Exploring a nanobody interface with peptidyl-tRNA hydrolase

The starting design is a nanobody of 117 residues, modelled against a mostly helical patch of peptidyl-tRNA hydrolase from Methanolobus.

Target sequence: MKDMWEYKQVIVIPEDVEMSPGKLGVQVAHASITPILKNLNRFDEIKEWFDDGKQQKKVVLKIKNRSKLLNFRDKATDEGYICEVIRDAGRTEVEPGTITALGFFPMKSEDIDKLTKKLSLFS

Starting nanobody: QVQLQESGGGLVEAGGSLRLSCLGSGLTSSRIADGWFRQAPGKEREFVASIVESLDLINYADSVKGRFTISRDNAKNTVYLQMSSLKPEDTAVYYCAGLYLDRGFVWGQGTQVTVSS

This is the structural model for those sequences.
């Protein structure tokens, strides 16, 4: 059941970067934690999403390519959303510094849905 | 069990300095950040400072920037808050906190800081 007041974290993956399931899992993990660690001053919102008894809800969405992902990041930051671009360290599957994900700081579903409602779930 | 214990609080005159310490005990590899928070009488707990060593990130509340310094000594498992140019408005119970992947925030018991005019 979707609750518009429930806190969730959105992560966006570009489809033009081919990643094994293990690599994708690691990149999603980076995208999840990095916005948190960079914004600990917002501890009240983190608690609403992360503290004991909370579900740490995450939603992974997709976007056509890295160029569109960067444009989406620019739009999001211009509108006051907190997010972080994740770059791979240069393992065997992709070039060093390849953009692999965009991770948003967790917030109320109604607030992030305004930005992300045209994006599809990653499958 | 992870436990955090603050020390170094006390009574100090305005303009003075104090150094708070937060000693951690208990073994865990899931600790990802350290912070200091404070709560004045009748107010909600507020953020003061944080340190994330893995990212070389230190953040301060605007009200303490330039006056307070957070640091960590990994060998002693201790987080410090050096407070200088103290104001009566800094009077509060100061709490250290650790952020842990498996449980969120773990808090110390608090140490009282009182700044007299």
């Amino acid at each position: 059941m979707k609750d518009m007041w429930e806190y969730k974290q959105v992560i966006v993956i570009p489809e033009d970067v081919e990643m094994s399931p293990g690599k994708l899992g690691v990149q999603v993990a980076h995208a999840s934690i990095t916005p948190i660690l960079k914004n600990l001053n917002r501890f009240d919102e983190i608690k609403e999403w992360f503290d004991d008894g909370k579900q740490q809800k995450k939603v992974v969405l997709k976007i056509k390519n890295r160029s569109k992902l960067l444009n989406f990041r620019d739009k999001a930051t211009d509108e006051g959303y907190i997010c972080e671009v994740i770059r791979d360290a240069g393992r065997t599957e992709v070039e060093p510094g390849t953009i692999t994900a965009l991770g948003f700081f967790p917030m109320k579903s109604e607030d992030i849905d305004k930005l992300t409602k045209k994006l599809s779930l990653f499958s | 069990q992870v436990q955090l214990q603050e020390s170094g609080g006390g009574l100090v005159e305005a303009g003075g300095s104090l150094r708070l310490s937060c000693l951690g005990s208990g073994l865990t590899s899931s600790r990802i950040a350290d912070g200091w928070f404070r709560q004045a009488p009748g107010k909600e707990r507020e953020f003061v400072a944080s340190i994330v060593e893995s990212l070389d990130l230190i953040n301060y509340a605007d009200s303490v920037k330039g006056r307070f310094t957070i640091s960590r000594d990994n060998a002693k498992n201790t987080v410090y808050l050096q407070m200088s140019s103290l104001k009566p408005e800094d009077t509060a119970v100061y709490y250290c906190a650790g952020l842990y992947l498996d449980r969120g925030f773990v808090w110390g018991q608090g140490t009282q800081v009182t700044v007299s005019s």

Residues are numbered sequentially along each chain, not by an antibody scheme. Of the nanobody's three binding loops, CDR1 sets Ile32 against the target's Ile33 and Leu37. CDR2 places Ser50 on target Leu40, Val52 and Leu55 on Leu37, and Leu57 on Lys38. From CDR3, Leu99 meets target Phe50, while Phe105 meets Phe43, Ile46 and Lys47. The framework joins in, with Phe37 on target Phe43 and Phe47 on the loop residues Leu40 and Asn41.

All structures and binding changes here are computed, not measured. Each mutant is made from and compared with the parent, the best design so far, which is replaced only when a mutant improves on it.

What does Ser50Pro + Asn59Ser do in CDR2?

Result: It is expected to reduce affinity. In the parent, Ser50 lies against target Leu40 and Asn59 grazes Lys38, but the mutant cannot be placed reliably. Proline may distort the backbone, though either mutation could be responsible.

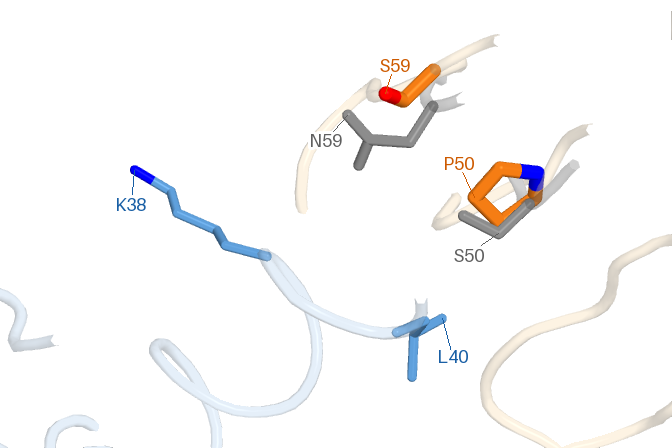
Ser50Pro + Asn59Ser near target Lys38 and Leu40, with old side chains gray, new ones orange and target residues blue. Dashes in these pictures mark polar contacts in a single prediction; some don't hold up in repeat predictions, and the text doesn't count them.

How does Tyr100Leu + Gly104Trp fare in CDR3?

Result: The modelled interface deteriorates. Both original residues brush target Phe50, and Gly104 also skirts Asp51. The mutant's position is uncertain, leaving open whether the lost ring or the added bulk matters more.

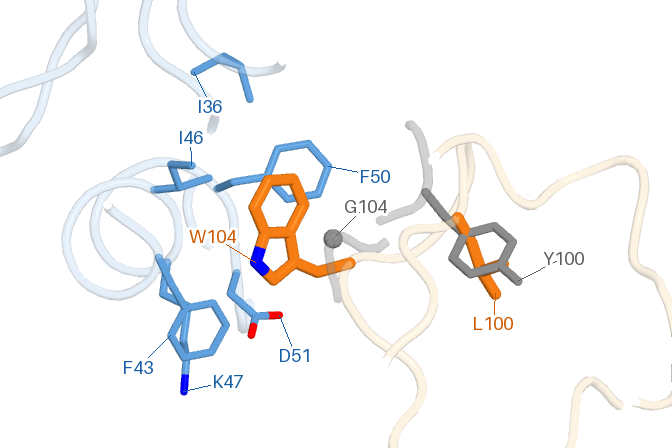
Tyr100Leu + Gly104Trp with target Ile36, Phe43, Ile46, Lys47, Phe50 and Asp51.

What happens with Val52Phe in CDR2?

Result: Predicted affinity falls sharply. Valine rests on target Leu37, whereas phenylalanine yields no dependable binding mode. Both are hydrophobic, so the trouble is probably fitting a ring into a space suited to valine.

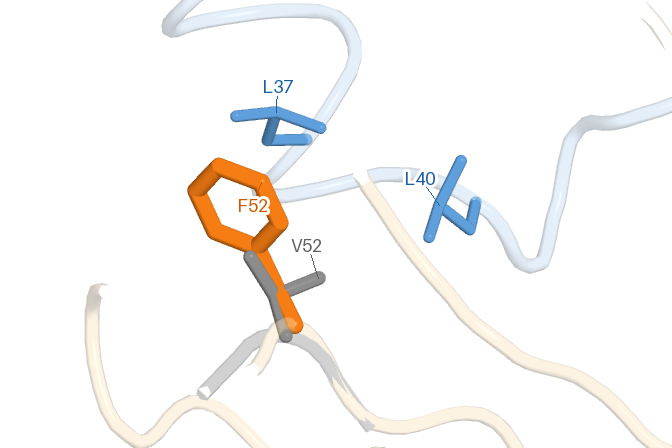
Val52Phe laid onto the parent's pose, beside target Leu37 and Leu40.

What about Ile32Pro + Leu57Arg, in CDR1 and CDR2?

Result: This pair is expected to reduce affinity, and its placement is unresolved. Ile32 covered target Ile33 and Leu37, and Leu57 lay along Lys38. Proline could bend CDR1, or arginine could be repelled by the lysine's like charge.

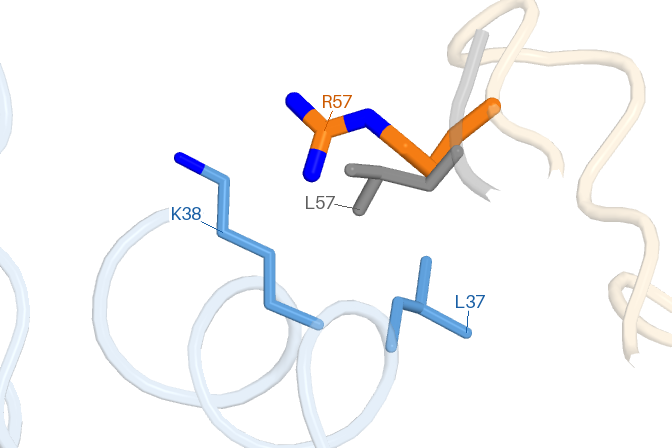
Leu57Arg beside target Leu37 and Lys38.

How does the interface respond to Val52Ile + Gly104Ser?

Result: It deteriorates badly in the model, with no settled orientation. Isoleucine adds just one carbon at the contact with target Leu37, and serine adds a small side chain near Phe50 and Asp51. One or both sites may have little spare room.

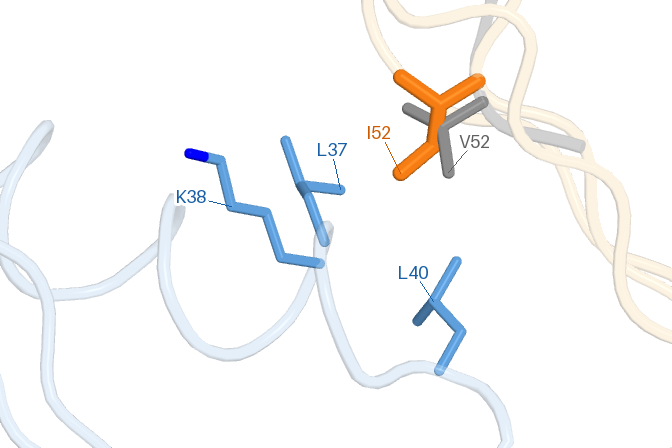
Val52Ile beside target Leu37, Lys38 and Leu40.

Where does Ile32Val + Ala33Trp take CDR1?

Result: A large loss of affinity is predicted. Valine shortens the side chain covering target Ile33 and Leu37, while tryptophan replaces a methyl group only just touching Leu37 and Leu40. Crowding is plausible, but there is no trustworthy pose to confirm it.

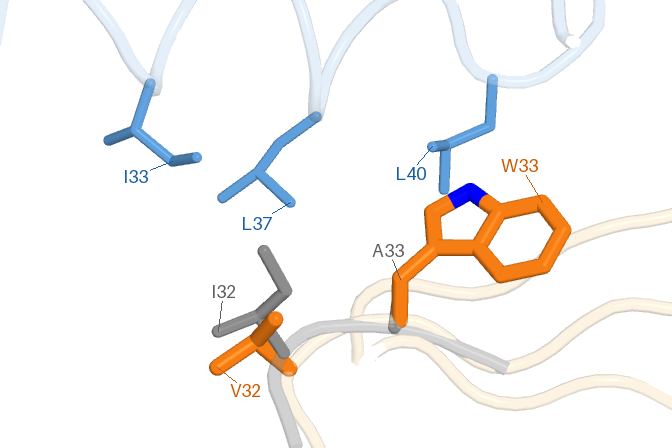
Ile32Val + Ala33Trp overlaid on the parent's pose, with target Ile33, Leu37 and Leu40.

What follows from Leu99Phe + Arg103Lys in CDR3?

Result: The modelled interface improves, and this mutant becomes the parent. Leu99 met only target Phe50, but Phe99 also reaches Ile36 and Ile46. Lys103 keeps the positive charge and a glancing contact with Asp51, and now brushes Phe50. Fuller coverage of the hydrophobic patch is a reasonable explanation, although the gain belongs to the pair.

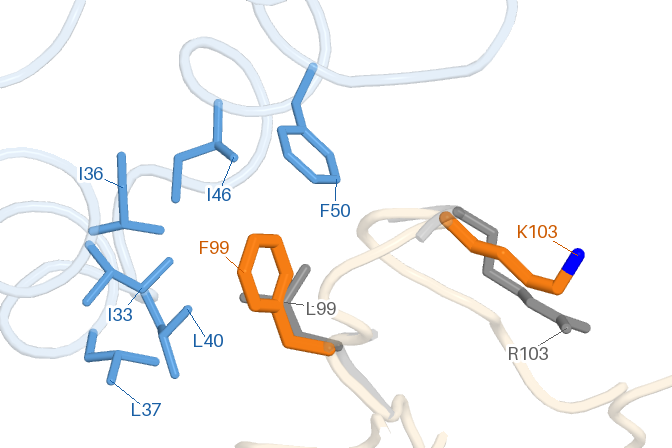
Leu99Phe + Arg103Lys with target Ile33, Ile36, Leu37, Leu40, Ile46 and Phe50.

What does Ser50Val do in CDR2?

Result: It is expected to reduce affinity greatly. Serine's neighbor, target Leu40, might seem to invite a hydrophobic partner, yet the mutant finds no reliable fit. Together with the proline mutant, this suggests that serine's small size or its hydroxyl matters.

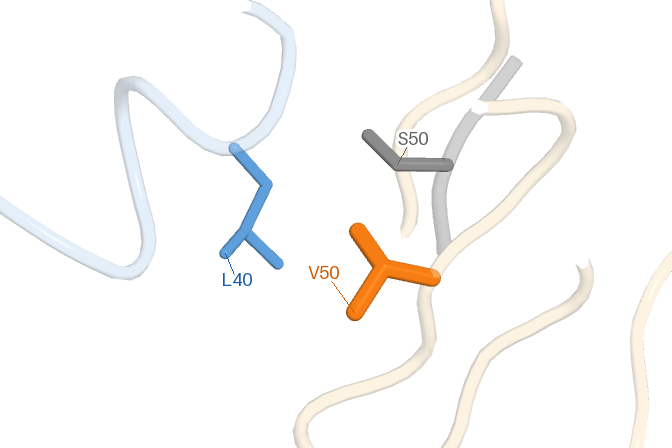
Ser50Val beside target Leu40.

How does Ala33Thr + Phe105Leu, in CDR1 and CDR3, compare?

Result: The modelled interface deteriorates severely, and the docking becomes uncertain. In this parent, Phe105 spans target Leu40, Phe43 and Ile46, a surface leucine may cover less well. Threonine also adds bulk and polarity near target Leu37 and Leu40, so the cause is ambiguous.

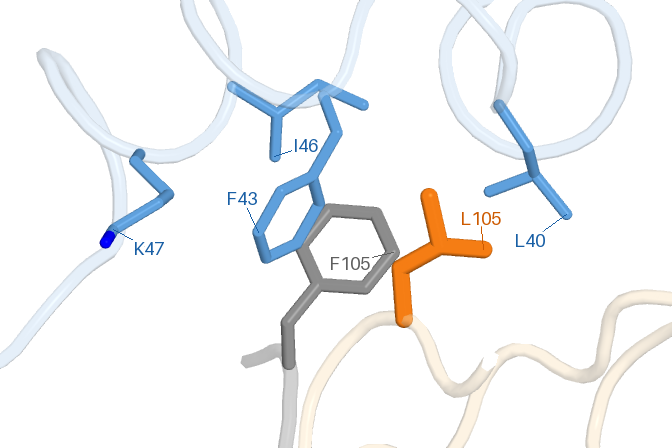
Phe105Leu with target Leu40, Phe43, Ile46 and Lys47.

What is the effect of Val52Trp in CDR2?

Result: Expected affinity drops steeply. Valine's contact with target Leu37 gives way to an arrangement that cannot be predicted with confidence. Like the phenylalanine and isoleucine mutants, this is consistent with a tight size limit.

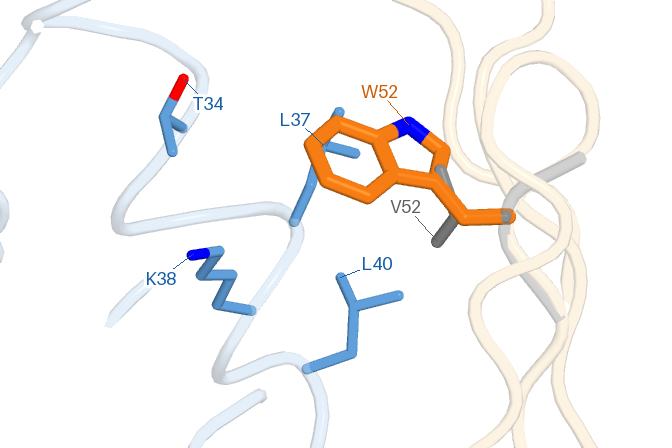
Val52Trp superimposed on the parent's pose, with target Thr34, Leu37, Lys38 and Leu40.

And Leu57Tyr, further along CDR2?

Result: This mutation is expected to enhance affinity, and it is carried forward. Tyrosine still lies against target Lys38 and adds a hydrogen bond to its backbone. The ring can cover the lysine's hydrocarbon stem while supplying a polar group that leucine lacks, which likely explains the gain.

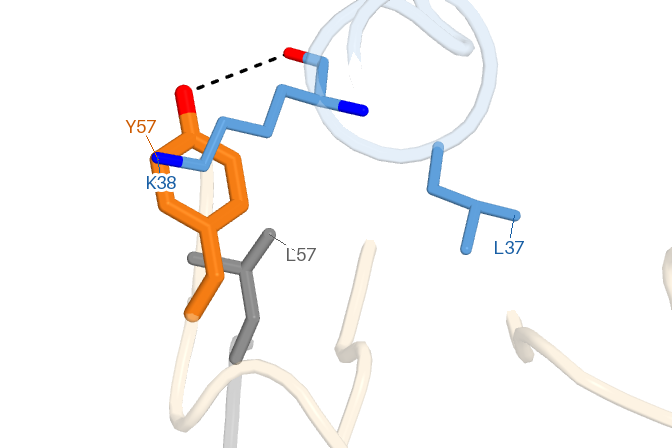
Leu57Tyr beside target Leu37 and Lys38.

What comes of Arg31Lys + Leu55Ile, in CDR1 and CDR2?

Result: Predicted affinity is essentially unchanged, so the parent stays. Neither side chain at nanobody position 31 touches the target consistently, and Ile55 meets target Leu37 and Lys38 just as Leu55 does.

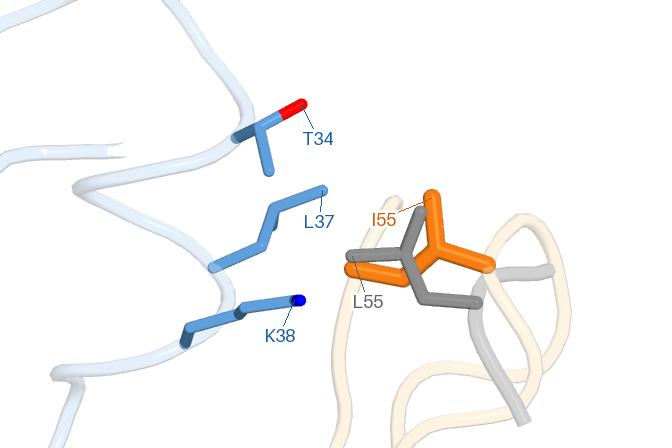
Leu55Ile with target Thr34, Leu37 and Lys38.

How does Tyr57Glu play out in CDR2?

Result: The modelled interface deteriorates. Glutamate still touches target Lys38, but the backbone hydrogen bond disappears and no salt bridge takes its place. An opposite charge apparently cannot make up for tyrosine's ring and hydroxyl.

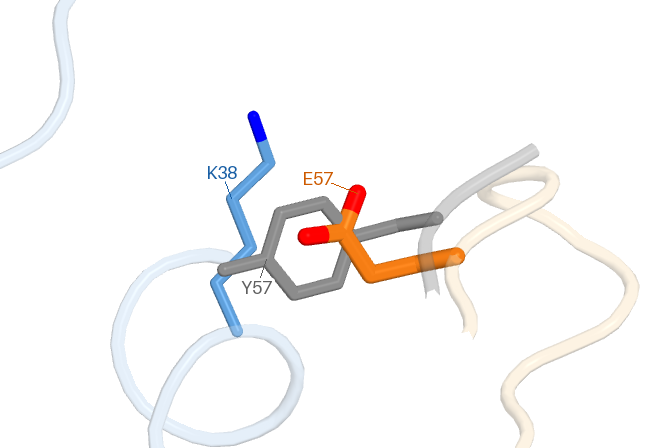
Tyr57Glu beside target Lys38.

What does Leu55Ile do alone?

Result: The modelled interface holds about level, and the mutation is not kept. Isoleucine retains target Lys38 but this time loses Leu37. That contact seems dispensable, perhaps because the nanobody's Ile32 and Val52 also cover Leu37.

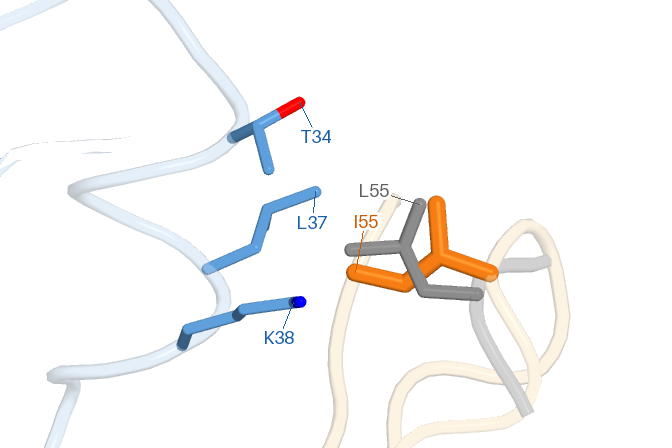
Leu55Ile near target Thr34, Leu37 and Lys38.

What happens with Ala33Gly + Leu101Ala, in CDR1 and CDR3?

Result: Affinity is expected to decline. Gly33 stays at the fringe of target Leu37 and Leu40, while Ala101 gives up leucine's contact with Ile33 and merely grazes Phe50. Lost hydrophobic coverage or a more flexible CDR1 could account for it.

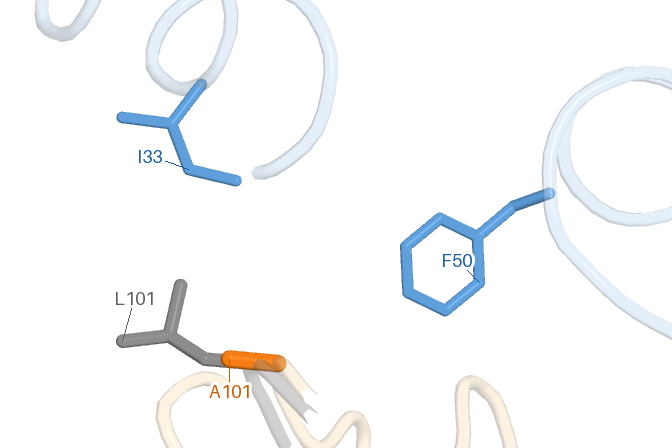
Leu101Ala with target Ile33 and Phe50.

How does CDR3 take Gly104Asn + Phe105Tyr?

Result: The modelled interface deteriorates markedly. Asn104 settles against target Phe50. Tyr105 keeps Phe43, but trades Leu40 and Ile46 for Phe50 and a hydrogen bond to Asp51. Elsewhere, nanobody Asn59 gains a hydrogen bond to target Asn41, while Phe99 loses target Ile36 and Ile46, and Leu55 loses Leu37. The new bonds seem a poor exchange for so much hydrophobic contact.

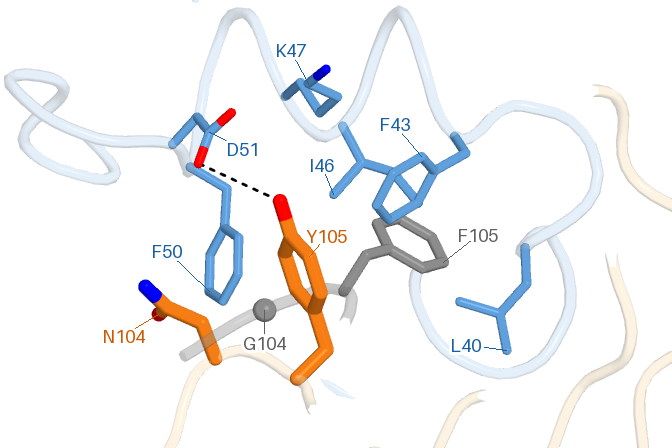
Gly104Asn + Phe105Tyr with target Leu40, Phe43, Ile46, Lys47, Phe50 and Asp51.

What about Tyr100Ile + Phe105Ser in the same loop?

Result: The prediction is for much weaker binding, with no clear pose. Two rings go, one at the edge of target Phe50 and one across Leu40, Phe43 and Ile46. Small, polar serine would probably leave the latter surface uncovered, though its share of the loss is unknown.

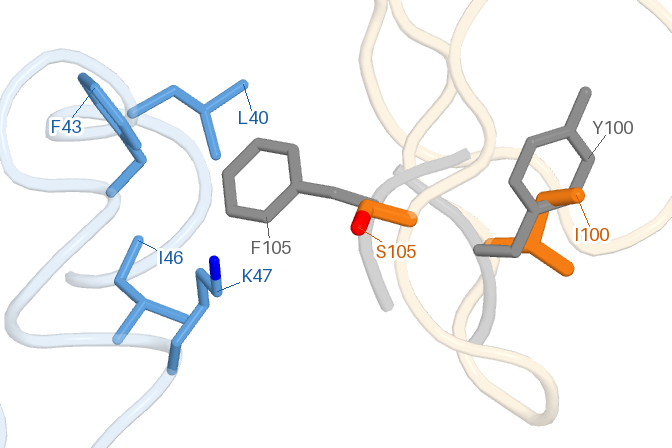
Tyr100Ile + Phe105Ser placed on the parent's pose, with target Leu40, Phe43, Ile46 and Lys47.

What does Phe105Tyr do by itself?

Result: It is expected to reduce affinity, though less than when paired with Gly104Asn. Tyrosine keeps target Leu40 and Phe43 and forms a hydrogen bond to the Leu40 backbone, but loses Ile46. The nanobody's Phe99 also parts from target Phe50, and its Trp107 from Phe43. Accommodating the hydroxyl appears to disturb the surrounding packing.

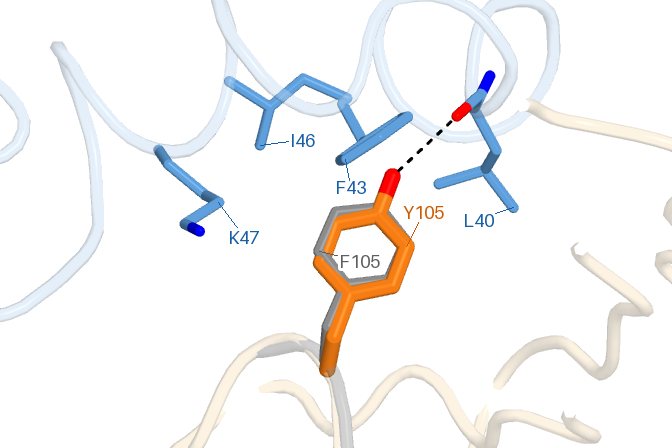
Phe105Tyr with target Leu40, Phe43, Ile46 and Lys47.

How does Arg31Lys + Ile32Leu fare in CDR1?

Result: The modelled interface improves, making this mutant the parent. Lys31 has no lasting contact, Leu32 meets target Ile33 and Leu37 as isoleucine did, and nanobody Leu101 loses target Ile33. These contacts do not explain the gain, and neither mutation is tested alone.

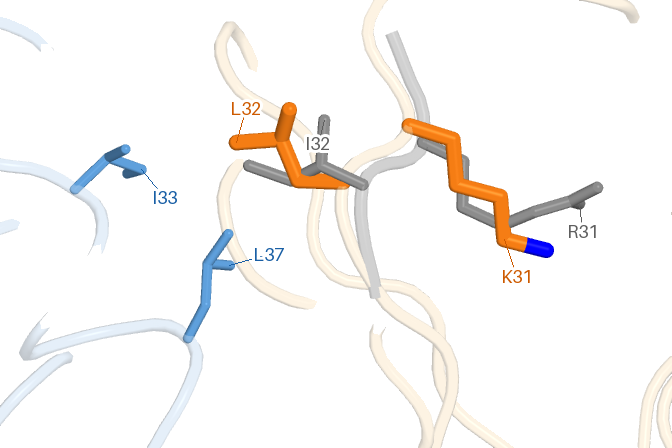
Arg31Lys + Ile32Leu with target Ile33 and Leu37.

The best design overall carries Arg31Lys + Ile32Leu + Leu57Tyr + Leu99Phe + Arg103Lys. Its interface is confidently modelled, and it is expected to bind far better than the starting design.

Final nanobody: QVQLQESGGGLVEAGGSLRLSCLGSGLTSSKLADGWFRQAPGKEREFVASIVESLDYINYADSVKGRFTISRDNAKNTVYLQMSSLKPEDTAVYYCAGFYLDKGFVWGQGTQVTVSS

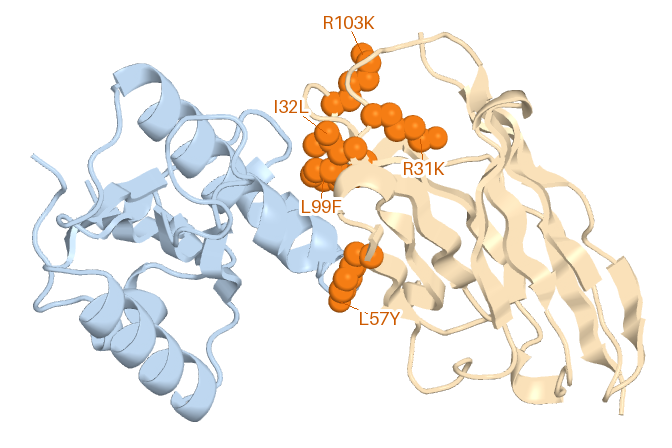
The final complex, with the target pale blue, the nanobody pale orange and side chains that differ from the start as orange spheres.

For this target, the predictions favor close-fitting hydrophobic coverage. Two unsubstituted aromatic rings anchor CDR3: Phe99 reaches target Ile36, Leu37, Leu40, Ile46 and Phe50, and Phe105 covers Leu40, Phe43 and Ile46. Framework Phe37, Arg45 and Trp107 surround target Phe43, while Phe47 meets Leu40 and Asn41. Framework Glu44 sits near the like-charged target Asp44, a possible repulsion that remains untested.

Around target Ile33 and Leu37, the predictions favor aliphatic nanobody side chains: leucine at 32, valine at 52, and leucine or isoleucine at 55. Small Ser50 suits target Leu40, and Tyr57 suits Lys38 by combining surface contact with a backbone hydrogen bond.

They disfavor enlarging the nanobody's Ser50 or Val52, putting a charge at 57, and replacing Phe105, even with tyrosine. Prolines at 32 or 50 and changes to Ala33, Tyr100, Leu101 or Gly104 also warrant caution, though that evidence comes only from pairs. A new hydrogen bond appears to help when the hydrophobic contacts around it survive.